# A helical minibinder for an Asp23/Gls24 family envelope stress response protein

## The starting design and how it sits

The starting design is a 91-residue minibinder directed at an Asp23/Gls24 family envelope stress response protein. Every complex described here is a computed model, and every binding outcome is a prediction rather than a measurement.

Target: MNKGLINNNFGQVRISGEVIAMYAGLQAVECFGIVGMAAINMRDGLVRLLKRDSLSKGISVNIIDNKVSIDFHVIVSYGVSIMAVSDNLMTSVKYKVEKFSGMQVDKINVFVEGVRVID

Starting design: SPRAEVLRRLLGRMREIFRRRGNEELRRMVEEIQELHARVPEEDEEGQDEVFRMLARVMRKASDAEFRLIHNAFEEVLIEVMEDLRRAANQ

The two are predicted to dock like this:
Amino acid sequence: MNKGLINNNFGQVRISGEVIAMYAGLQAVECFGIVGMAAINMRDGLVRLLKRDSLSKGISVNIIDNKVSIDFHVIVSYGVSIMAVSDNLMTSVKYKVEKFSGMQVDKINVFVEGVRVID
Amino acid sequence: SPRAEVLRRLLGRMREIFRRRGNEELRRMVEEIQELHARVPEEDEEGQDEVFRMLARVMRKASDAEFRLIHNAFEEVLIEVMEDLRRAANQ
């Protein structure tokens, strides 16, 4: 039975969102001053990016009309400028995700969930 | 699914990284993860949790140099999968 164009289009858009979220997360954990997206360290963060149902990724990607919106929930190191960290994250992720996906990034929101002293 | 395909490809890259570096312990652990991941349906939460627990152990045991190589491989795999998805969408 034919599945219809709407179902196929929605399915493919959702699939791309998952890959974009993994890519965006990978770029974000390398940014200076970020110690994780609701994760303790980069190694744990990488594993969490690969889990299907992890609500603790700290990344939300939405694609509407081929425009990408990304929400980050991050924890930053004590003593860094939150504004500088946020600006660096937004600039770097926008450029890299646009190059990676071929889509325009419409919006990036950064929610600082905590500040952590690194032992 | 693209997530499962990303993990499948990444595990292959990790096995080769550990083989080239002579890390037989971690190479064998990755092979065990590959075998388990191939058997576990995506909707099997307990099986998927075991896959990720084993993966987390490998990541914790890897050297900093090995981890850097894995990180680079992950980026390469994501690029490959995205290109495949683009080709499928355009056909």

Binder helix 4 runs along a largely helical face of the target. Its F67, F74, L78 and M82 cover a hydrophobic strip that includes target L46, L26, M22 and F100, while H71 and E75 hydrogen-bond to target E30 and Y23. Binder helices 1 and 3 gather around target V47, L50 and K51, and the loop before helix 4 meets target R43. In each replacement below, the position is the binder's.

## Helix 4 and the preceding loop

Compared with the starting design, the V58→L/F67→Y mutant is predicted to bind tighter. Position 58 has no stable target contact in either form. Y67 keeps an aromatic ring against target R43 and L46, though not M42, so the contacts offer no clear explanation. Both replacements are carried forward.

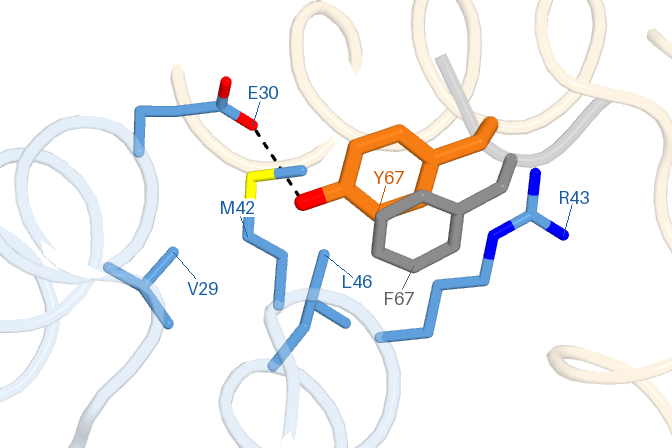
F67→Y near target M42, R43 and L46, with the old side chain gray, the new one orange and target residues blue. Here and below, any dashes link polar atoms that lie close in one sampled model; the text follows the consensus of the predictions, so the two can differ.

The L78→V/A88→M mutant shows much reduced predicted binding relative to the best design so far, and the model cannot place it reliably. A88 makes no lasting contact, whereas L78 lies against target M22, Y23 and F100. The shorter, β-branched valine may fill that site poorly.

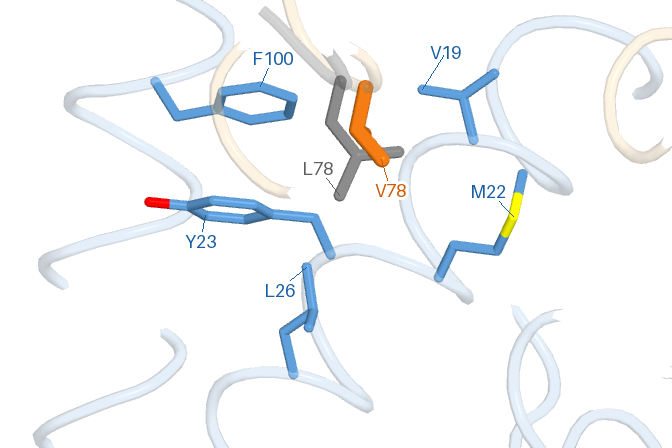
L78→V among target M22, Y23 and F100.

For S63→W/L78→V, the predicted verdict is strongly unfavorable, again without a dependable binding mode. Tryptophan adds bulk where S63 makes a backbone hydrogen bond to target R43. The recurrence of V78 points toward that replacement, although it is never tested alone.

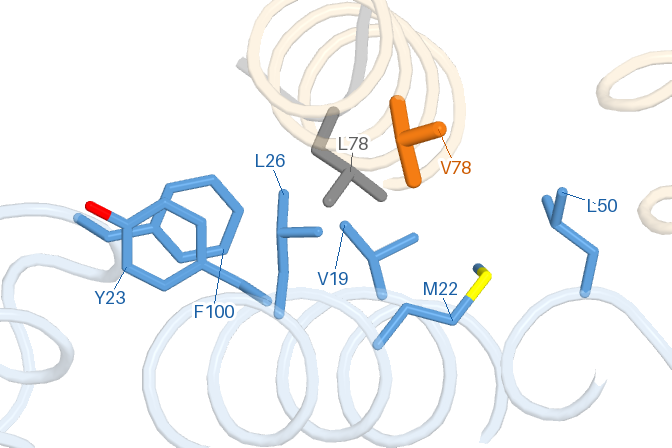
L78→V overlaid on the earlier design's pose, near target M22, Y23 and F100.

Against the best design so far, F52→L/S63→T/H71→R is expected to bind tighter. L52 retains the contacts with target V47, L50 and K51, and T63 retains the backbone bond to target R43. The longer R71 stays beside target L26 and E30, reaches L46, and trades a hydrogen bond to the L26 backbone for one to Q27. Arginine plausibly suits this partly polar rim, but its share of the gain is unresolved. All three replacements are kept.

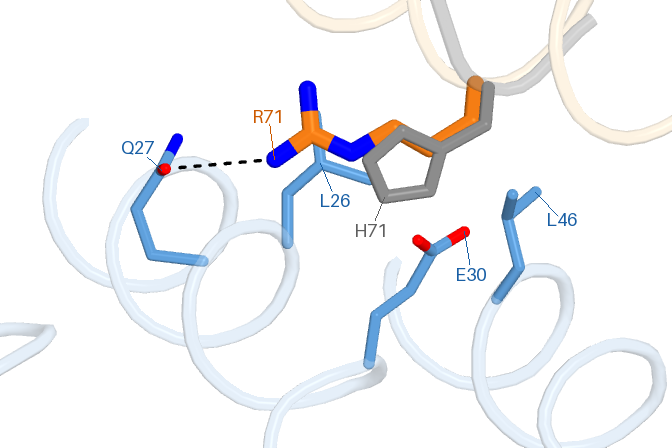
H71→R beside target L26, Q27, E30 and L46.

The E43→S/F74→R/E75→R mutant shows sharply reduced binding in the prediction and has no trustworthy placement. Binder E43 only grazes target R52. The other replacements probably matter more: one puts a charge among target L26, L46, L49 and L50, and the other removes the carboxylate that hydrogen-bonds to target Y23 and Q27.

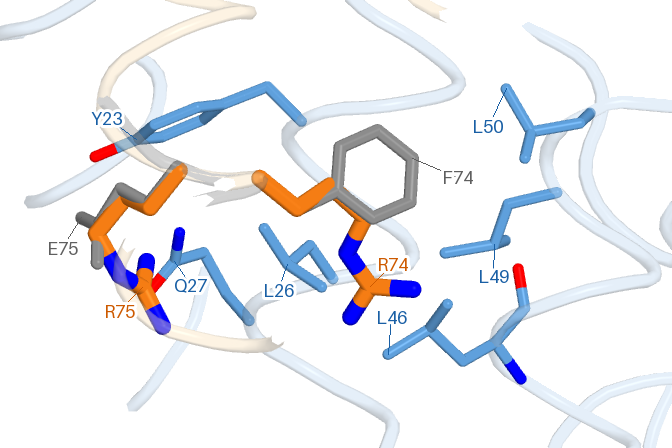
F74→R/E75→R overlaid on the earlier design's pose, near target Y23, Q27, L46 and L50.

## Helix 1 and the hydrophobic center

Turning to R3→F/L10→V/L78→F, the computed verdict is unfavorable. F3 spreads over target M22 and K51 but cannot make the arginine's hydrogen bond to the target L50 backbone, and V10 loses a marginal contact with L50. F78 exchanges target F100 for L26. Binder T63 and R71 also lose hydrogen bonds, suggesting a wider shift in fit.

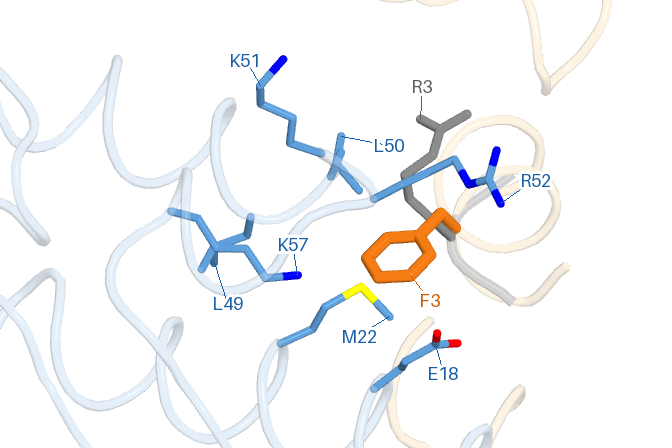
R3→F near target E18, M22, L50, K51 and R52.

The L7→F/L52→M/L78→F mutant is predicted to bind far more weakly than the best design so far. F7 still meets target L50, while M52 loses target V47. F78 keeps the leucine's partners and adds target V19 and L26, but binder R3 and F74 slip off target L50 and L49, respectively. The larger ring may displace its neighbors.

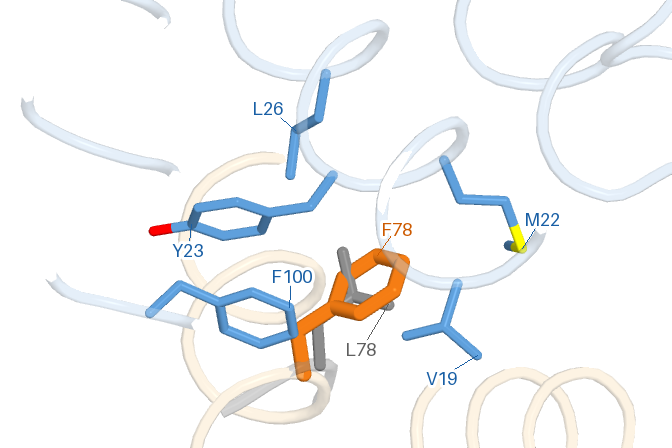
L78→F among target V19, M22, Y23, L26 and F100.

The L52→W/E75→D mutant shows greatly reduced modeled binding. W52 gains a hydrogen bond to the target V47 backbone but leaves L50. D75, one methylene shorter than glutamate, still bonds to target Q27 but no longer to Y23, and binder R71 loses its own bond to Q27. Preserving the charge at 75 may not be enough without the reach.

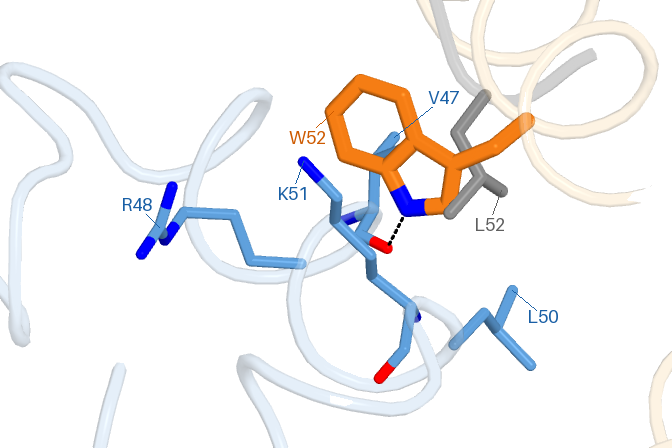
L52→W beside target V47, L50 and K51.

For R3→W/F74→I, the predicted verdict is neutral. W3 rests against target K51 and R52, giving up E18 and L50, and I74 holds target L26 and L46 but not L49 or L50. The contacts do not explain why these losses are tolerated, although position 74 does remain hydrophobic. Neither replacement is kept.

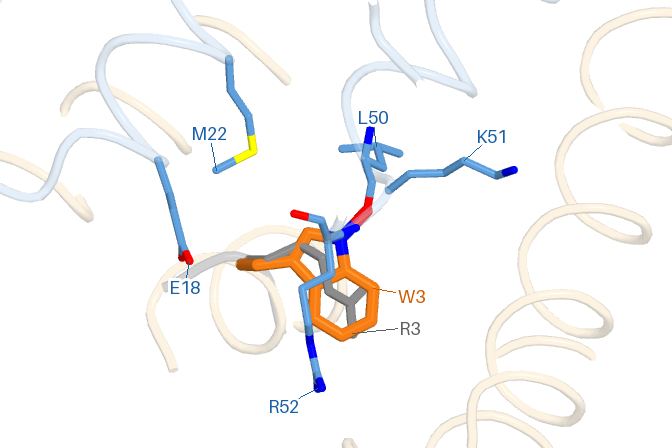
R3→W near target E18, L50, K51 and R52.

Relative to the best design so far, P2→E/F74→L/L78→H is expected to bind much more weakly, and its position on the target is uncertain. P2 had touched target V19. Since a smaller hydrophobe at 74 was tolerated in the preceding mutant, the likelier cause is the polar histidine in the site lined by target M22, Y23 and F100.

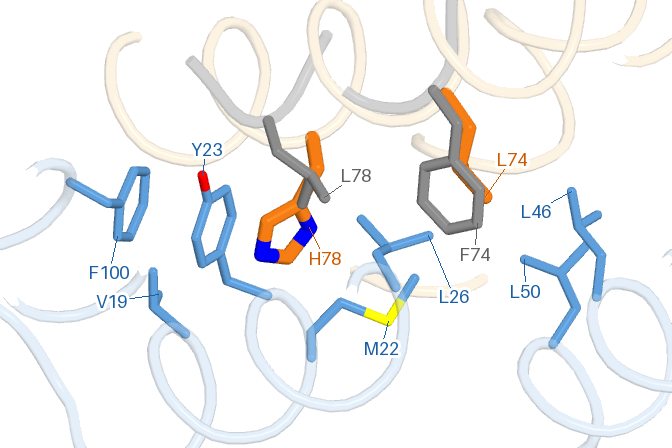
F74→L/L78→H near target M22, Y23, L26, L46 and F100.

## Helix 3 and the patch around target V47

The L52→Y/R71→Y/E75→F mutant shows much reduced predicted binding. Y52 hydrogen-bonds to the target L50 backbone but loses V47. Y71 bonds to the target L26 backbone in place of Q27. F75 lies against target Y23 and Q27 yet can no longer hydrogen-bond to them, and added ring surface appears not to compensate.

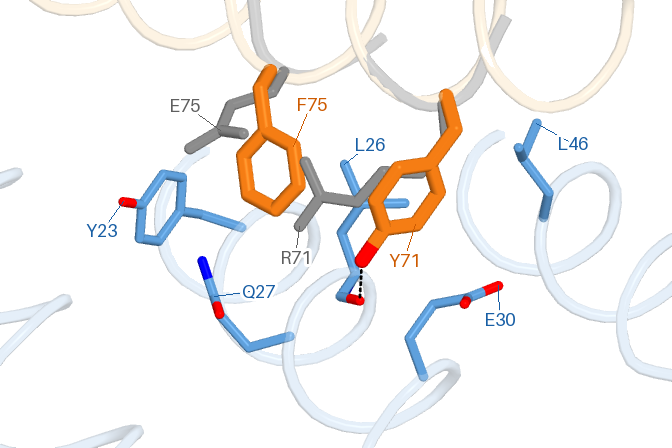
R71→Y/E75→F beside target Y23, L26, Q27 and E30.

With L52→E/E75→T/N90→F, the computed verdict is strongly unfavorable. E52 forms a salt bridge with target K51 but abandons V47 and L50. The short T75 only brushes target Y23 and L26, losing both of the glutamate's bonding partners. F90 replaces a hydrogen bond to target N8 with nonpolar contact at N8 and F10.

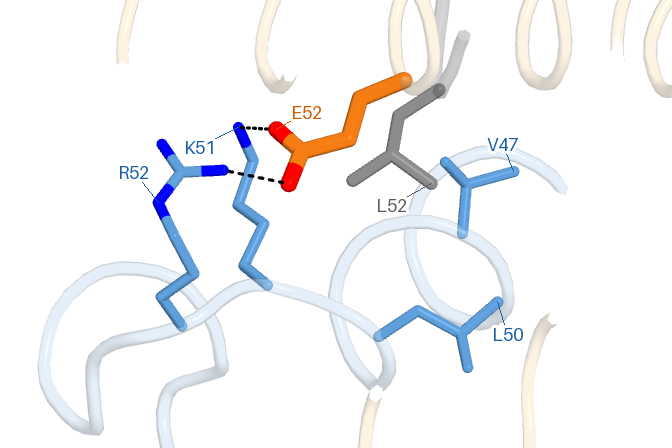
L52→E near target V47, L50 and K51.

The L7→P/L52→D mutant is predicted to bind more weakly than the best design so far. D52 likewise pairs with target K51 at the expense of V47 and L50, suggesting that an exposed salt bridge is a poor substitute for hydrophobic packing. P7 still touches target L50, but proline may distort helix 1, and binder R3 loses its hold on L50.

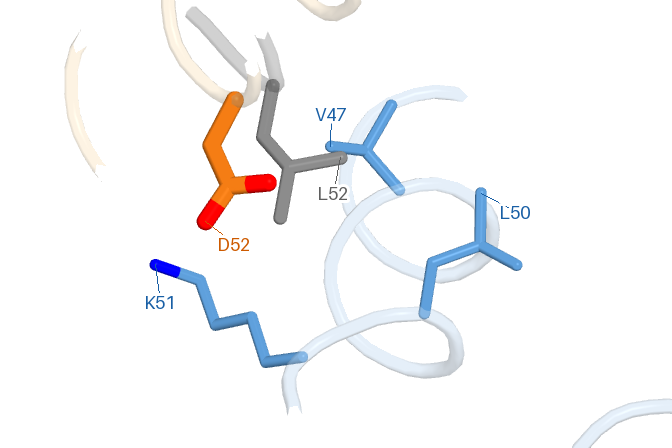
L52→D near target V47, L50 and K51.

## The flanks of the interface

The L52→A/D64→N/M82→Q mutant shows reduced binding in the prediction. A52 reaches only target K51. N64 turns the salt bridge with target R43 into a neutral hydrogen bond, and the more polar Q82 keeps target F100 but loses I15. Each replacement gives something up, so the cost cannot be assigned to one.

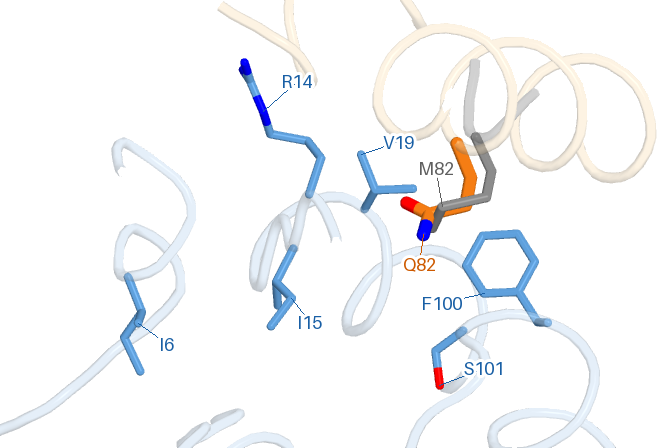
M82→Q near target I15, V19 and F100.

For M82→Y/N90→A, the predicted verdict is favorable. Where methionine touched target I15 and F100, tyrosine lies across S16, V19, I20, F100 and S101 and hydrogen-bonds to the S101 backbone. A90 gives up the bond to target N8, and binder L78 loses target F100. The tyrosine is the likelier source of the gain, pairing a broad ring with a hydroxyl that finds a partner. Both replacements are carried forward.

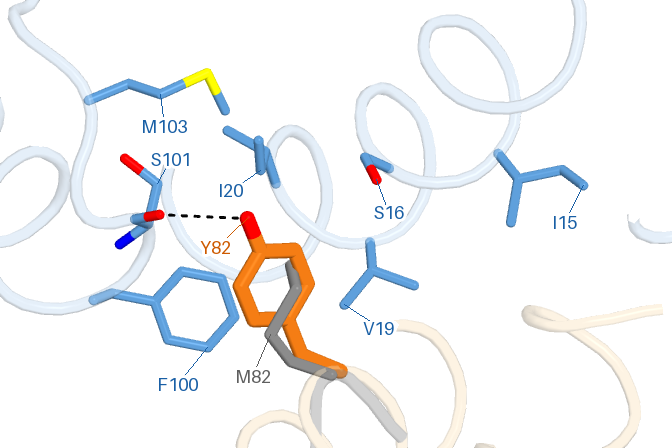
M82→Y among target S16, V19, I20, F100 and S101.

Against this new best design, R3→V/M59→W/E75→I is expected to bind far more weakly. V3 touches target M22 and L50 but loses R52 and the L50 backbone bond. W59 shifts from target V47 to R43 and L46 while keeping its backbone bond to R43. I75 makes only glancing contact and cannot hydrogen-bond to target Y23.

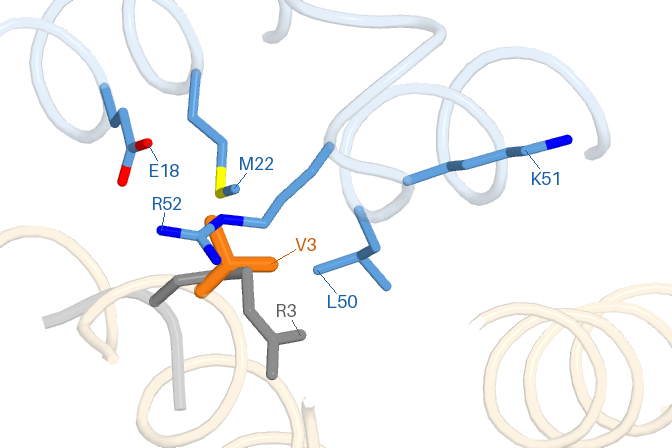
R3→V near target M22, L50 and R52.

The R3→F/E75→M mutant shows a large drop in predicted binding, and no reliable complex emerges. The replacements remove the side chains that hydrogen-bond to the target L50 backbone and Y23. Because an aromatic residue at 3 was tolerated in R3→W/F74→I, suspicion falls mainly on the loss of E75.

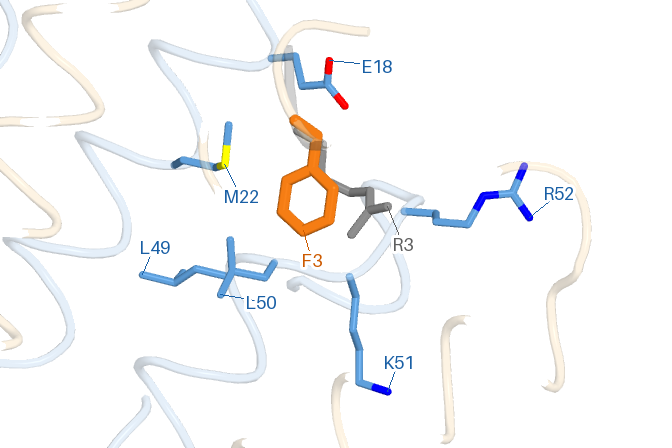
R3→F overlaid on the earlier design's pose, near target L50, K51 and R52.

For R71→Y/V81→I, the computed verdict is neutral. Y71 keeps the contacts with target L26, E30 and L46, exchanging the Q27 hydrogen bond and E30 salt bridge for a bond to the L26 backbone. Position 81 stays at the fringe of target V19. This suggests that the earlier L52→Y/R71→Y/E75→F result owes more to positions 52 and 75. Neither replacement is kept.

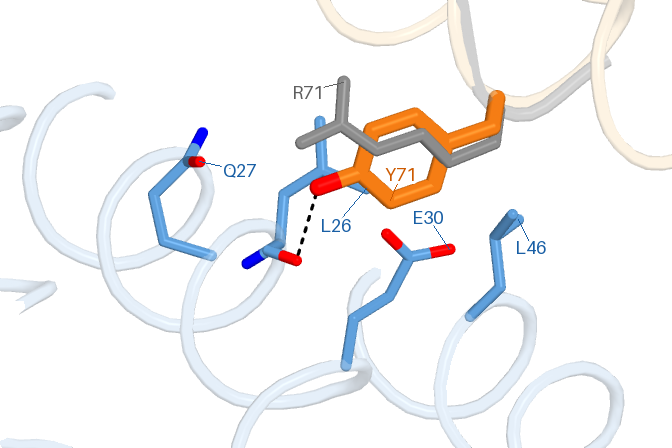
R71→Y beside target L26, Q27, E30 and L46.

## The final design and what the target favors

The best design overall carries F52→L/V58→L/S63→T/F67→Y/H71→R/M82→Y/N90→A. It is predicted to bind far better than the starting design, with a confidently modeled interface.

Final design: SPRAEVLRRLLGRMREIFRRRGNEELRRMVEEIQELHARVPEEDEEGQDEVLRMLARLMRKATDAEYRLIRNAFEEVLIEVYEDLRRAAAQ

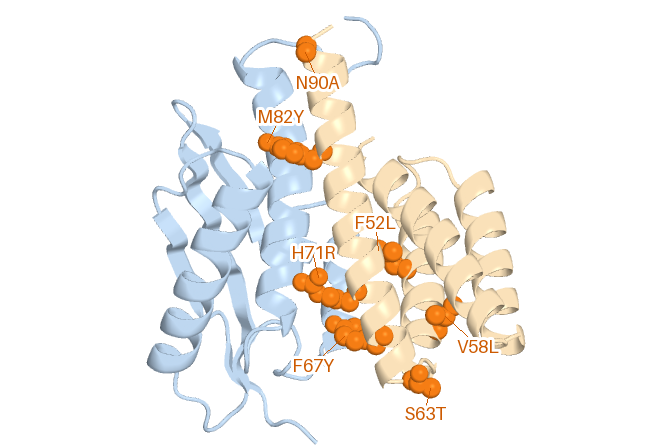
The final complex, with the target pale blue, the binder pale orange and side chains that differ from the start as orange spheres.

Because every mutant combines replacements, preferences at single positions remain inferences. The predictions favor a closely fitted hydrophobic center: leucine at binder position 78 against target M22 and Y23, a hydrophobe at 74 against target L26 and L46, and leucine at 52 spanning target V47, L50 and K51.

Around that center they favor side chains that also make polar bonds: glutamate at 75 for target Y23, tyrosine at 82 for the pocket at target F100 and S101, and arginine or tyrosine at 71 beside target L26 and E30. The best design also holds target R43 with D64, Y67 and the loop backbone, while binder position 3 appears to allow some variation.

The predictions argue against replacing E75, even with aspartate, and against smaller, aromatic or polar residues at 78. They also disfavor charge at 74, proline within helix 1, and any side chain at 52 that gives up target V47 or L50, even in return for a salt bridge.